Engineer: The starting design is a minibinder against a HEPN AbiU2-like domain-containing protein from Stutzerimonas.

Target: MLENSIEHEYFQLEVAYKQFLHLLLKNKKADDPTLKVLLYSGYSRVIQHLWELMKAQVCYKVSKTQSEKENVVEEFIVRALESSAEQYGDETTHPQSKAINLAKYQSFAKDLRIHRNRVSGHVLSQKFSAYPLSDFWSKYHAYVVRLTSSLEQEWSTSISSLASVPEVDSFSKMLTFGQDEWGSNS

Starting design: MSMNEERIKFLESLISELKKEIKELKDDDDDDSDDEVEFIKSIMKFFMSDKQIIENFEKKRRRRRRRRR

Modelled complex:
Amino acid sequence: MLENSIEHEYFQLEVAYKQFLHLLLKNKKADDPTLKVLLYSGYSRVIQHLWELMKAQVCYKVSKTQSEKENVVEEFIVRALESSAEQYGDETTHPQSKAINLAKYQSFAKDLRIHRNRVSGHVLSQKFSAYPLSDFWSKYHAYVVRLTSSLEQEWSTSISSLASVPEVDSFSKMLTFGQDEWGSNS
Amino acid sequence: MSMNEERIKFLESLISELKKEIKELKDDDDDDSDDEVEFIKSIMKFFMSDKQIIENFEKKRRRRRRRRR
Repeated sequence: MLENSIEHEYFQLEVAYKQFLHLLLKNKKADDPTLKVLLYSGYSRVIQHLWELMKAQVCYKVSKTQSEKENVVEEFIVRALESSAEQYGDETTHPQSKAINLAKYQSFAKDLRIHRNRVSGHVLSQKFSAYPLSDFWSKYHAYVVRLTSSLEQEWSTSISSLASVPEVDSFSKMLTFGQDEWGSNS
Repeated sequence: MSMNEERIKFLESLISELKKEIKELKDDDDDDSDDEVEFIKSIMKFFMSDKQIIENFEKKRRRRRRRRR
């Protein structure tokens, strides 16, 4: 079911975020080329999971057809940030501050869409120069964390619940007992 | 405990580890360690910023006081 898929995707986002923090901790001396590459790809995975979760929520709450419209997903992201602004200490009561925040949320949603397209499945010569991940990080990381915190409230579930999904359980049994069960109907 | 609360505790443990590393570097009285200390502080500032964002959400979600232990 779509609900289970969103819950599993949220768990993957949480794992990706924690792995990225671990990589940052290991990189405290800033001299390991492998860690530099892993940090780049690790943060890219966080961004990818975040976009997929926003899209999946539009699919769940509105429709699959609307979730295929990138501008609809972007608007959903903007409204998610607006609706929780006070929870994160944004000053949204002043008209000028509200307009500035709205513009920043809209810029984030557009850039999140762009960056998720550059992470996997596409090898682009301009990936590192035209769409720098460092610019995304410096502008928007706080919004990434805000959305992941809000998503936890709705989509977090127990690890035992995630593991009880029939396909997840069946795959684990295949890996654990596969040779004995492979090609047999015991 | 929520995954946001677990994330806060995880960030606290990372911050604590970095504070210990900074103390050890300063005790060495090595001139080269000043640059390393500043880099570690930048990482720690990042962890603190993330922690604060999550705490602001959890504070409003739980109203005023909640047990965080």

How does it sit?

Analyst: Two binder helices lie against a mostly helical surface. The first runs past target E152, E14 and L21. The second stretches from the loop around target K28, past H141 and V145, to Q87 and Y88. Every structure and outcome here is computed, not measured in an assay.

Engineer: The first candidate pairs I53Q with F57Y. In the second helix, I53 rests on target Y88, A142, V145 and R146, and F57 on Q87, Y88, S149, S150 and Q153. What happens?

Analyst: The pair is predicted to be harmful, with no reliable pose. Both edits add polar groups to packed positions, which may be costly, but their effects can't be separated.

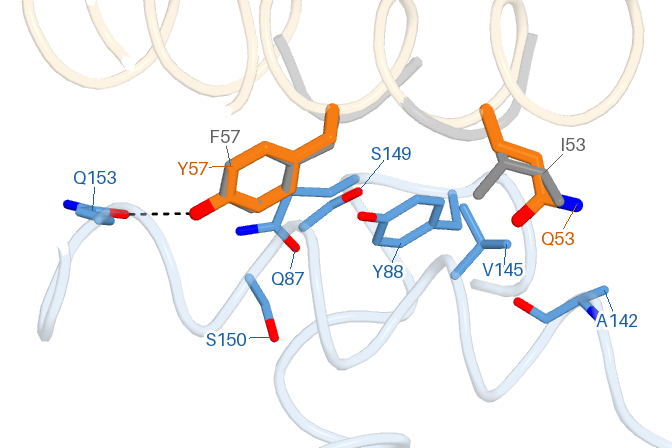
F57Y and I53Q near target Y88, V145 and S149, with old side chains gray, new ones orange and target residues blue. In every panel, a dashed line is a polar contact in that particular model; a bond that most other predictions lack is treated as absent in the text.

Engineer: What about I53R alone, against that same patch?

Analyst: It is predicted to be very harmful, and the binder's placement becomes uncertain. A long cation probably suits neither the nonpolar A142 and V145 nor the positive R146 of the target.

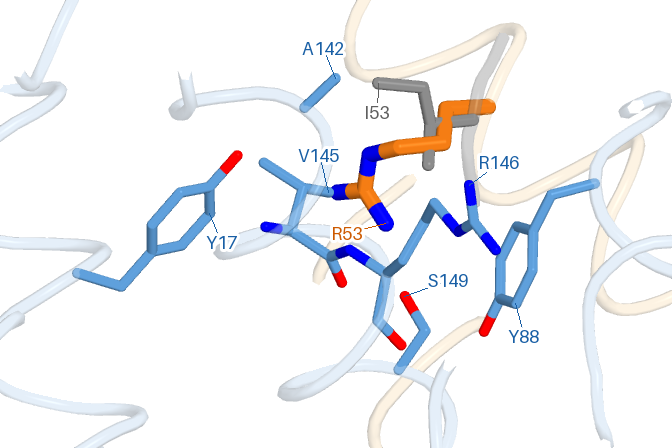
I53R, laid onto the earlier pose, near target A142, V145 and R146.

Engineer: Next come L14F and K60L. L14, in the first helix, touches target L21. K60 lies against target E86 and Q87, hydrogen bonding to the E86 backbone.

Analyst: Together they are predicted to be harmful, leaving no trustworthy pose. The ring might crowd target L21, though either edit could be responsible.

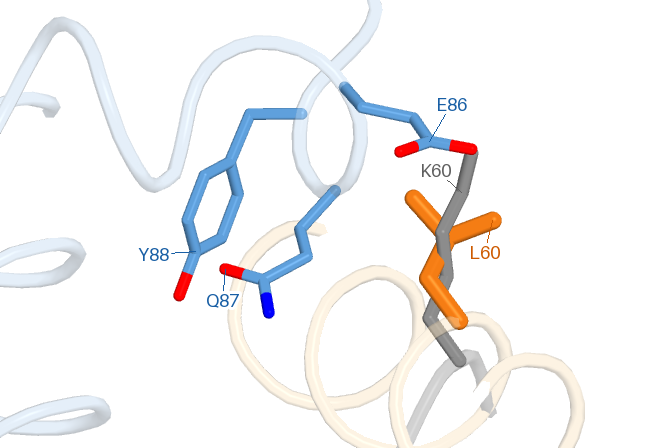
K60L beside target E86, Q87 and Y88.

Engineer: And I43L with I53Q? I43, in the second helix, leans on target K28, and I53 on the V145 patch.

Analyst: This candidate is predicted to be severely harmful, again without a dependable pose. Every change at 53 so far fits a need for nonpolar packing, but I53Q is never tested alone.

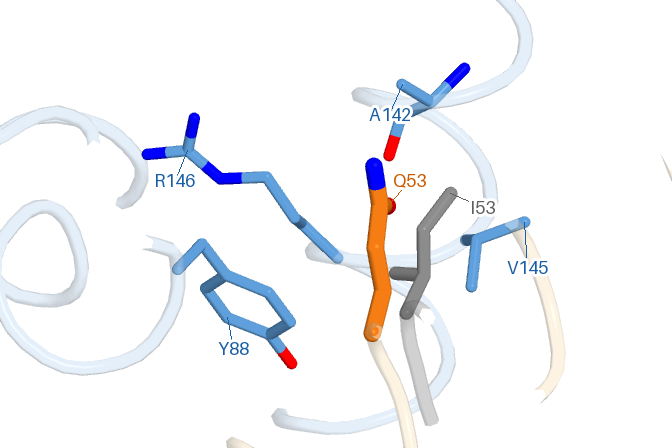
I53Q among target Y88, A142, V145 and R146.

Engineer: R7, in the first helix, forms a salt bridge with target E14, touches Y17 and hydrogen bonds to T148. How does R7A fare?

Analyst: It is predicted to be strongly harmful, and no clear pose emerges. Alanine's methyl group can't make polar contacts, which likely matters here.

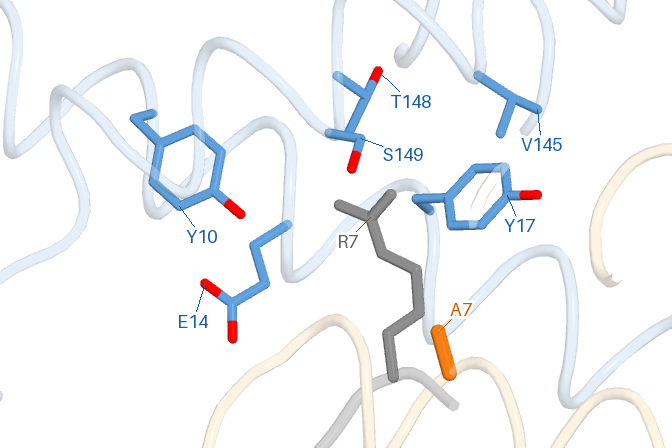
R7A near target E14, Y17 and T148.

Engineer: F57I replaces the ring lying across target Q87, Y88, S149, S150 and Q153. What follows?

Analyst: That edit is predicted to be helpful and gives the best design so far. Isoleucine keeps those contacts except Q153. Binder R7 gains a hydrogen bond to target S149, and R61 to the S149 and S150 backbone, while N4 loses one to E152. The smaller hydrophobic side chain may let the helices settle better.

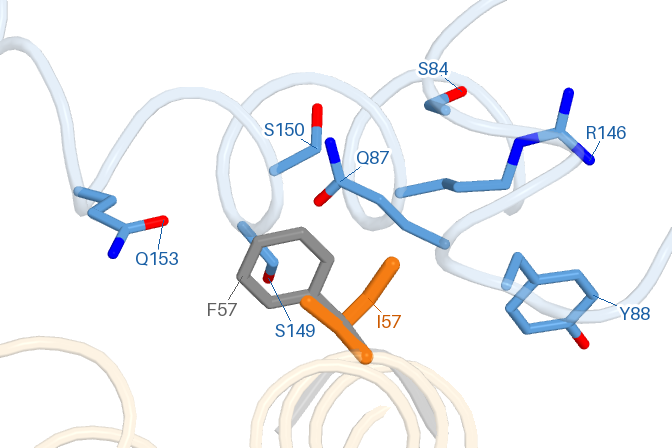
F57I near target Q87, Y88, S149 and S150.

Engineer: On that design, take S2T and K60V. S2, in the opening loop, only grazes target E152. K60 touches target Q87 and bonds to the E86 backbone.

Analyst: The combination is predicted to be helpful, so both edits carry forward. T2 hydrogen bonds to target E152, while V60 stays on Q87 without the backbone bond. The new bond may contribute, but neither edit can take the credit alone.

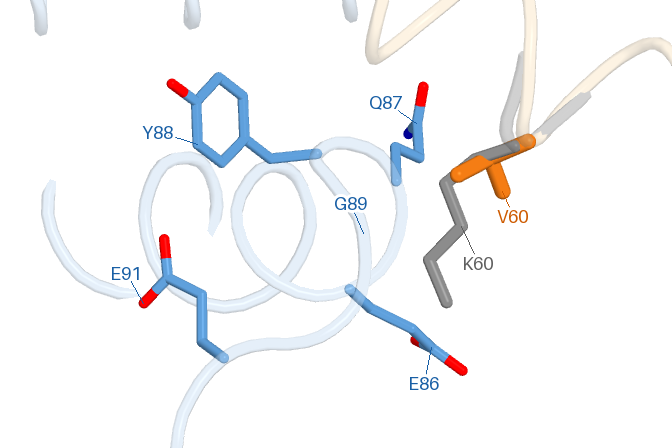
K60V near target E86, Q87 and Y88.

Engineer: What of R63I? R63, late in the second helix, has no lasting contact with the target.

Analyst: It is predicted to be very harmful. Isoleucine makes no stable contact either. Binder N56 leaves target Y88, while M3 gains a contact with F11 and R61 a bond to Q153. These shifts don't explain so large a loss.

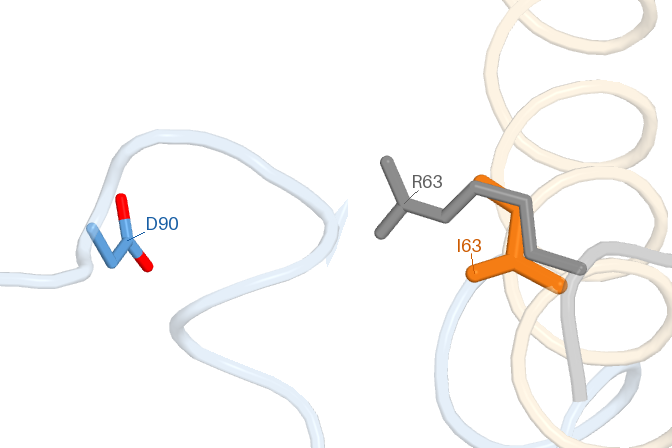
R63I with target D90.

Engineer: M3 opens the first helix, touching target Y10, E14, E152 and S156, and its backbone bonds to E152. What does M3A do?

Analyst: The prediction is that it is harmless, with about the same result, so M3 stays. Alanine keeps only the packing and backbone bond with target E152, suggesting that methionine's longer reach adds little.

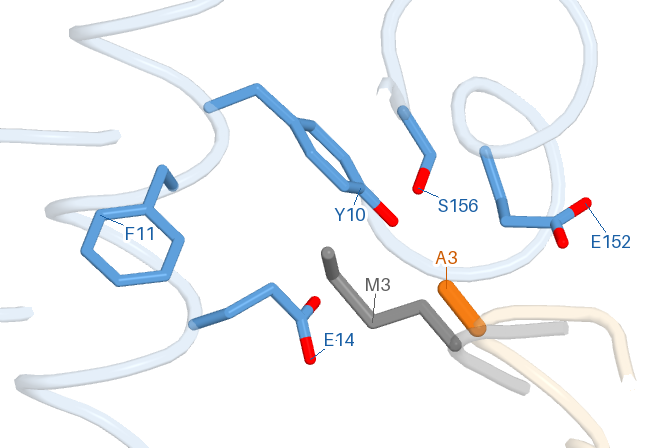
M3A near target Y10, E14, E152 and S156.

Engineer: And D50Y? D50, midway along the second helix, hydrogen bonds to target Y17 and H141 and touches V145.

Analyst: That is predicted to be highly harmful, with no convincing pose. A compact carboxylate can accept bonds from both partners, whereas tyrosine is probably too bulky for the space.

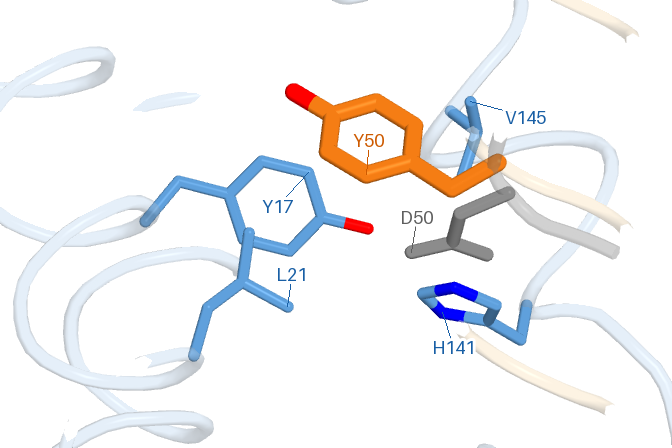
D50Y near target Y17, H141 and V145.

Engineer: F39, early in the second helix, sits against target loop residues K28 and A30. How about F39N?

Analyst: It is predicted to be helpful and joins the best design so far. N39 hydrogen bonds to the backbone of target N27 and K28. Binder E36 now packs against K29, and I43 leaves K28. A loop with available backbone groups plausibly suits an amide better than a ring.

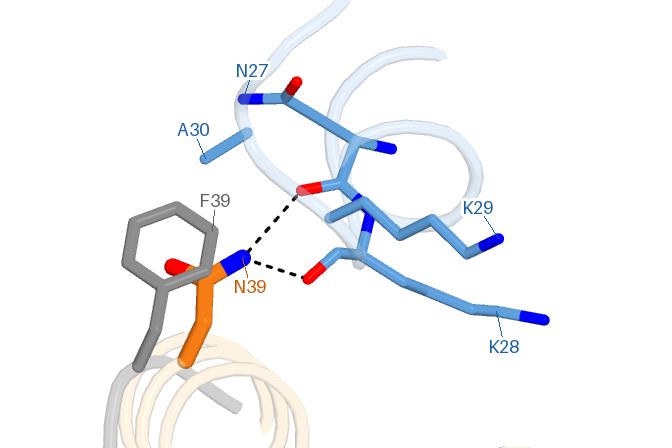
F39N beside target N27, K28, K29 and A30.

Engineer: Now N4M with I43V. N4 touches target S149 and E152, bonding to the S149 backbone and, through its own backbone, to E152. I43 now rests on target L24.

Analyst: These are predicted to be very harmful together. M4 keeps the packing but neither bond, and V43 touches target L24 and K28. Binder R7 also loses its bond to S149. A weakened polar network is a plausible cause, though I43V may share the blame.

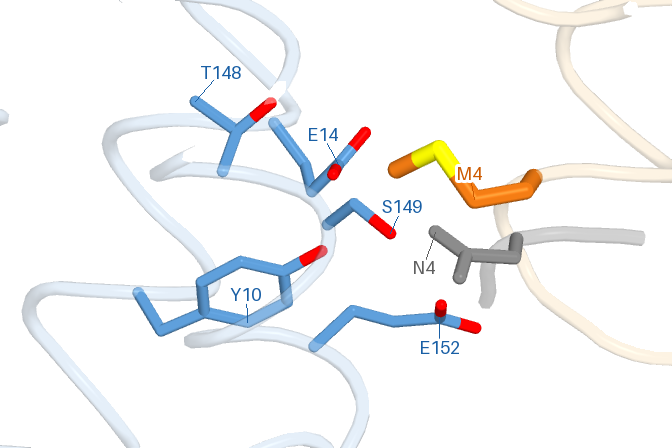
N4M near target T148, S149 and E152.

Engineer: R7 currently has its salt bridge with target E14, packs against E14 and Y17, and bonds to T148 and S149. What about R7T?

Analyst: Threonine is predicted to be harmless, leaving things about level, and R7 is retained. T7 hydrogen bonds to target E14 and K18, and binder N4 gains a bond to S149. Set beside alanine, which was tried on the starting design, this suggests that hydrogen bonding matters more than charge here.

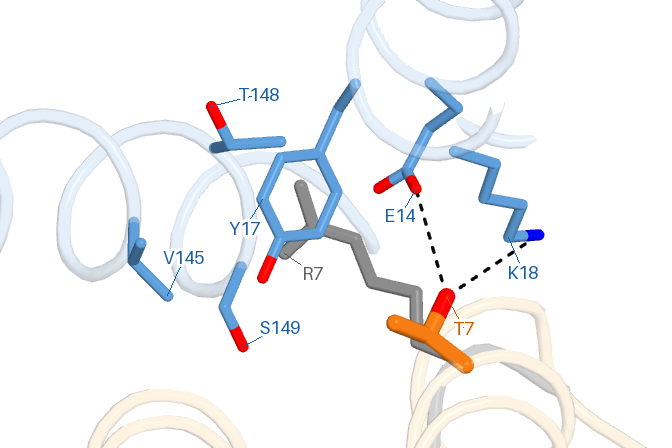
R7T near target E14, Y17 and K18.

Engineer: What happens with I43Y, at the contact with target L24?

Analyst: It is predicted to be severely harmful, and the pose becomes unreliable. The large ring may not fit beside the target loop. Leucine and valine also fared badly here, but only alongside other edits.

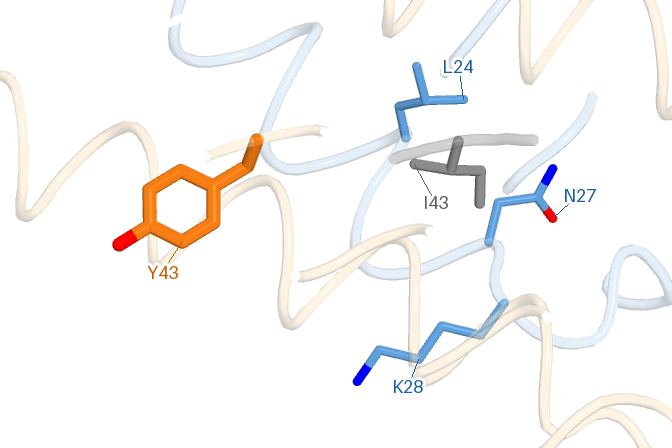
I43Y, laid onto the earlier pose, near target L24, N27 and K28.

Engineer: I57 now nestles against target Y88, R146, S149 and S150. And I57R?

Analyst: Arginine is predicted to be harmful. It keeps target S149 and S150 and bonds to Q153, but leaves Y88 and R146. Binder R7 and R61 lose the bonds they gained with isoleucine, which supports a preference for compact hydrophobic packing.

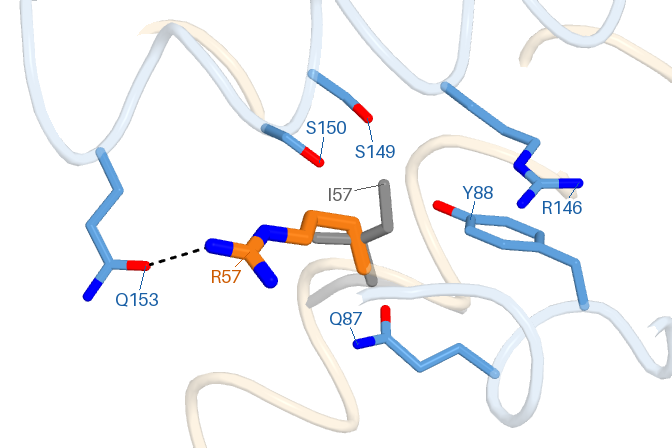
I57R near target Y88, R146, S150 and Q153.

Engineer: R61, a turn further along, bonds to the backbone of target S149 and S150 and forms a salt bridge with E152. How does R61G do?

Analyst: That edit is predicted to be harmful. Glycine merely brushes target Q153, and binder I57 loses S150. The missing polar contacts are the likely cause, and glycine may also loosen the helix.

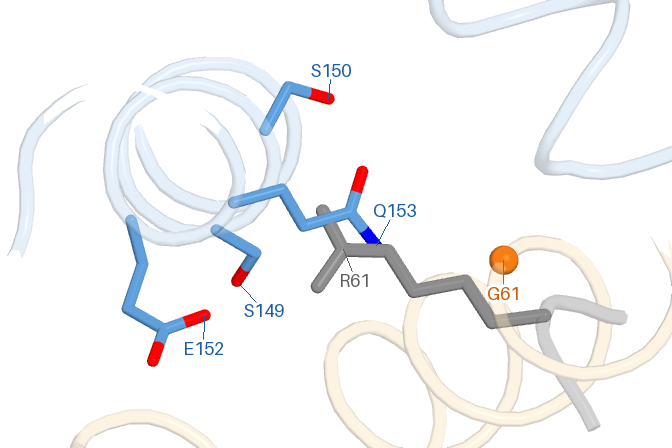
R61G near target S149, S150, E152 and Q153.

Engineer: Which design is best overall?

Analyst: The one carrying S2T, F39N, F57I and K60V. It has a confidently modelled interface and is predicted to be far better than the start.

Final design: MTMNEERIKFLESLISELKKEIKELKDDDDDDSDDEVENIKSIMKFFMSDKQIIENIEKVRRRRRRRRR

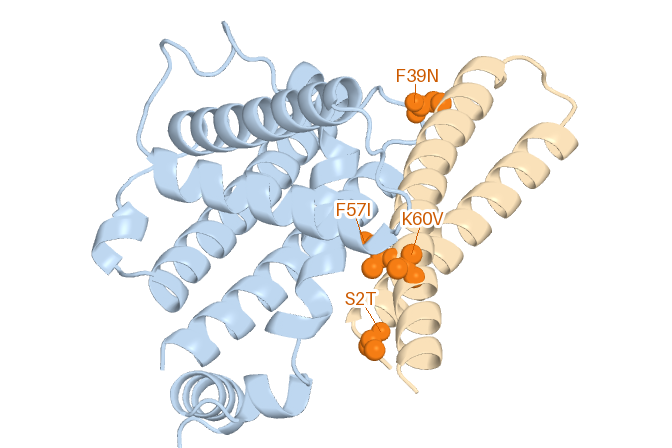
The final complex, with the target pale blue, the binder pale orange and side chains that differ from the start as orange spheres.

Engineer: So what does this target want from a binder?

Analyst: The predictions favor hydrophobic packing with well-placed polar anchors. Isoleucine suits binder position 53 against target A142 and V145, 57 against Y88 and S150, and 43 against L24. Binder F10, L11, L14, F46 and F47 cover the area around target L21 and L24, though none is tested alone.

For anchors, they favor aspartate at 50 for target Y17 and H141, asparagine at 39 for the loop backbone, arginine at 61 for S149, S150 and E152, and arginine or threonine at 7 for E14. T2 and V60 are supported only as a pair, keeping N4 looks prudent, and position 3 tolerates alanine.

They disfavor arginine at 53 or 57, tyrosine at 43 or 50, and stripping the polar side chain from 7 or 61. They also disfavor isoleucine at 63, so a position without steady target contacts is not necessarily free to change.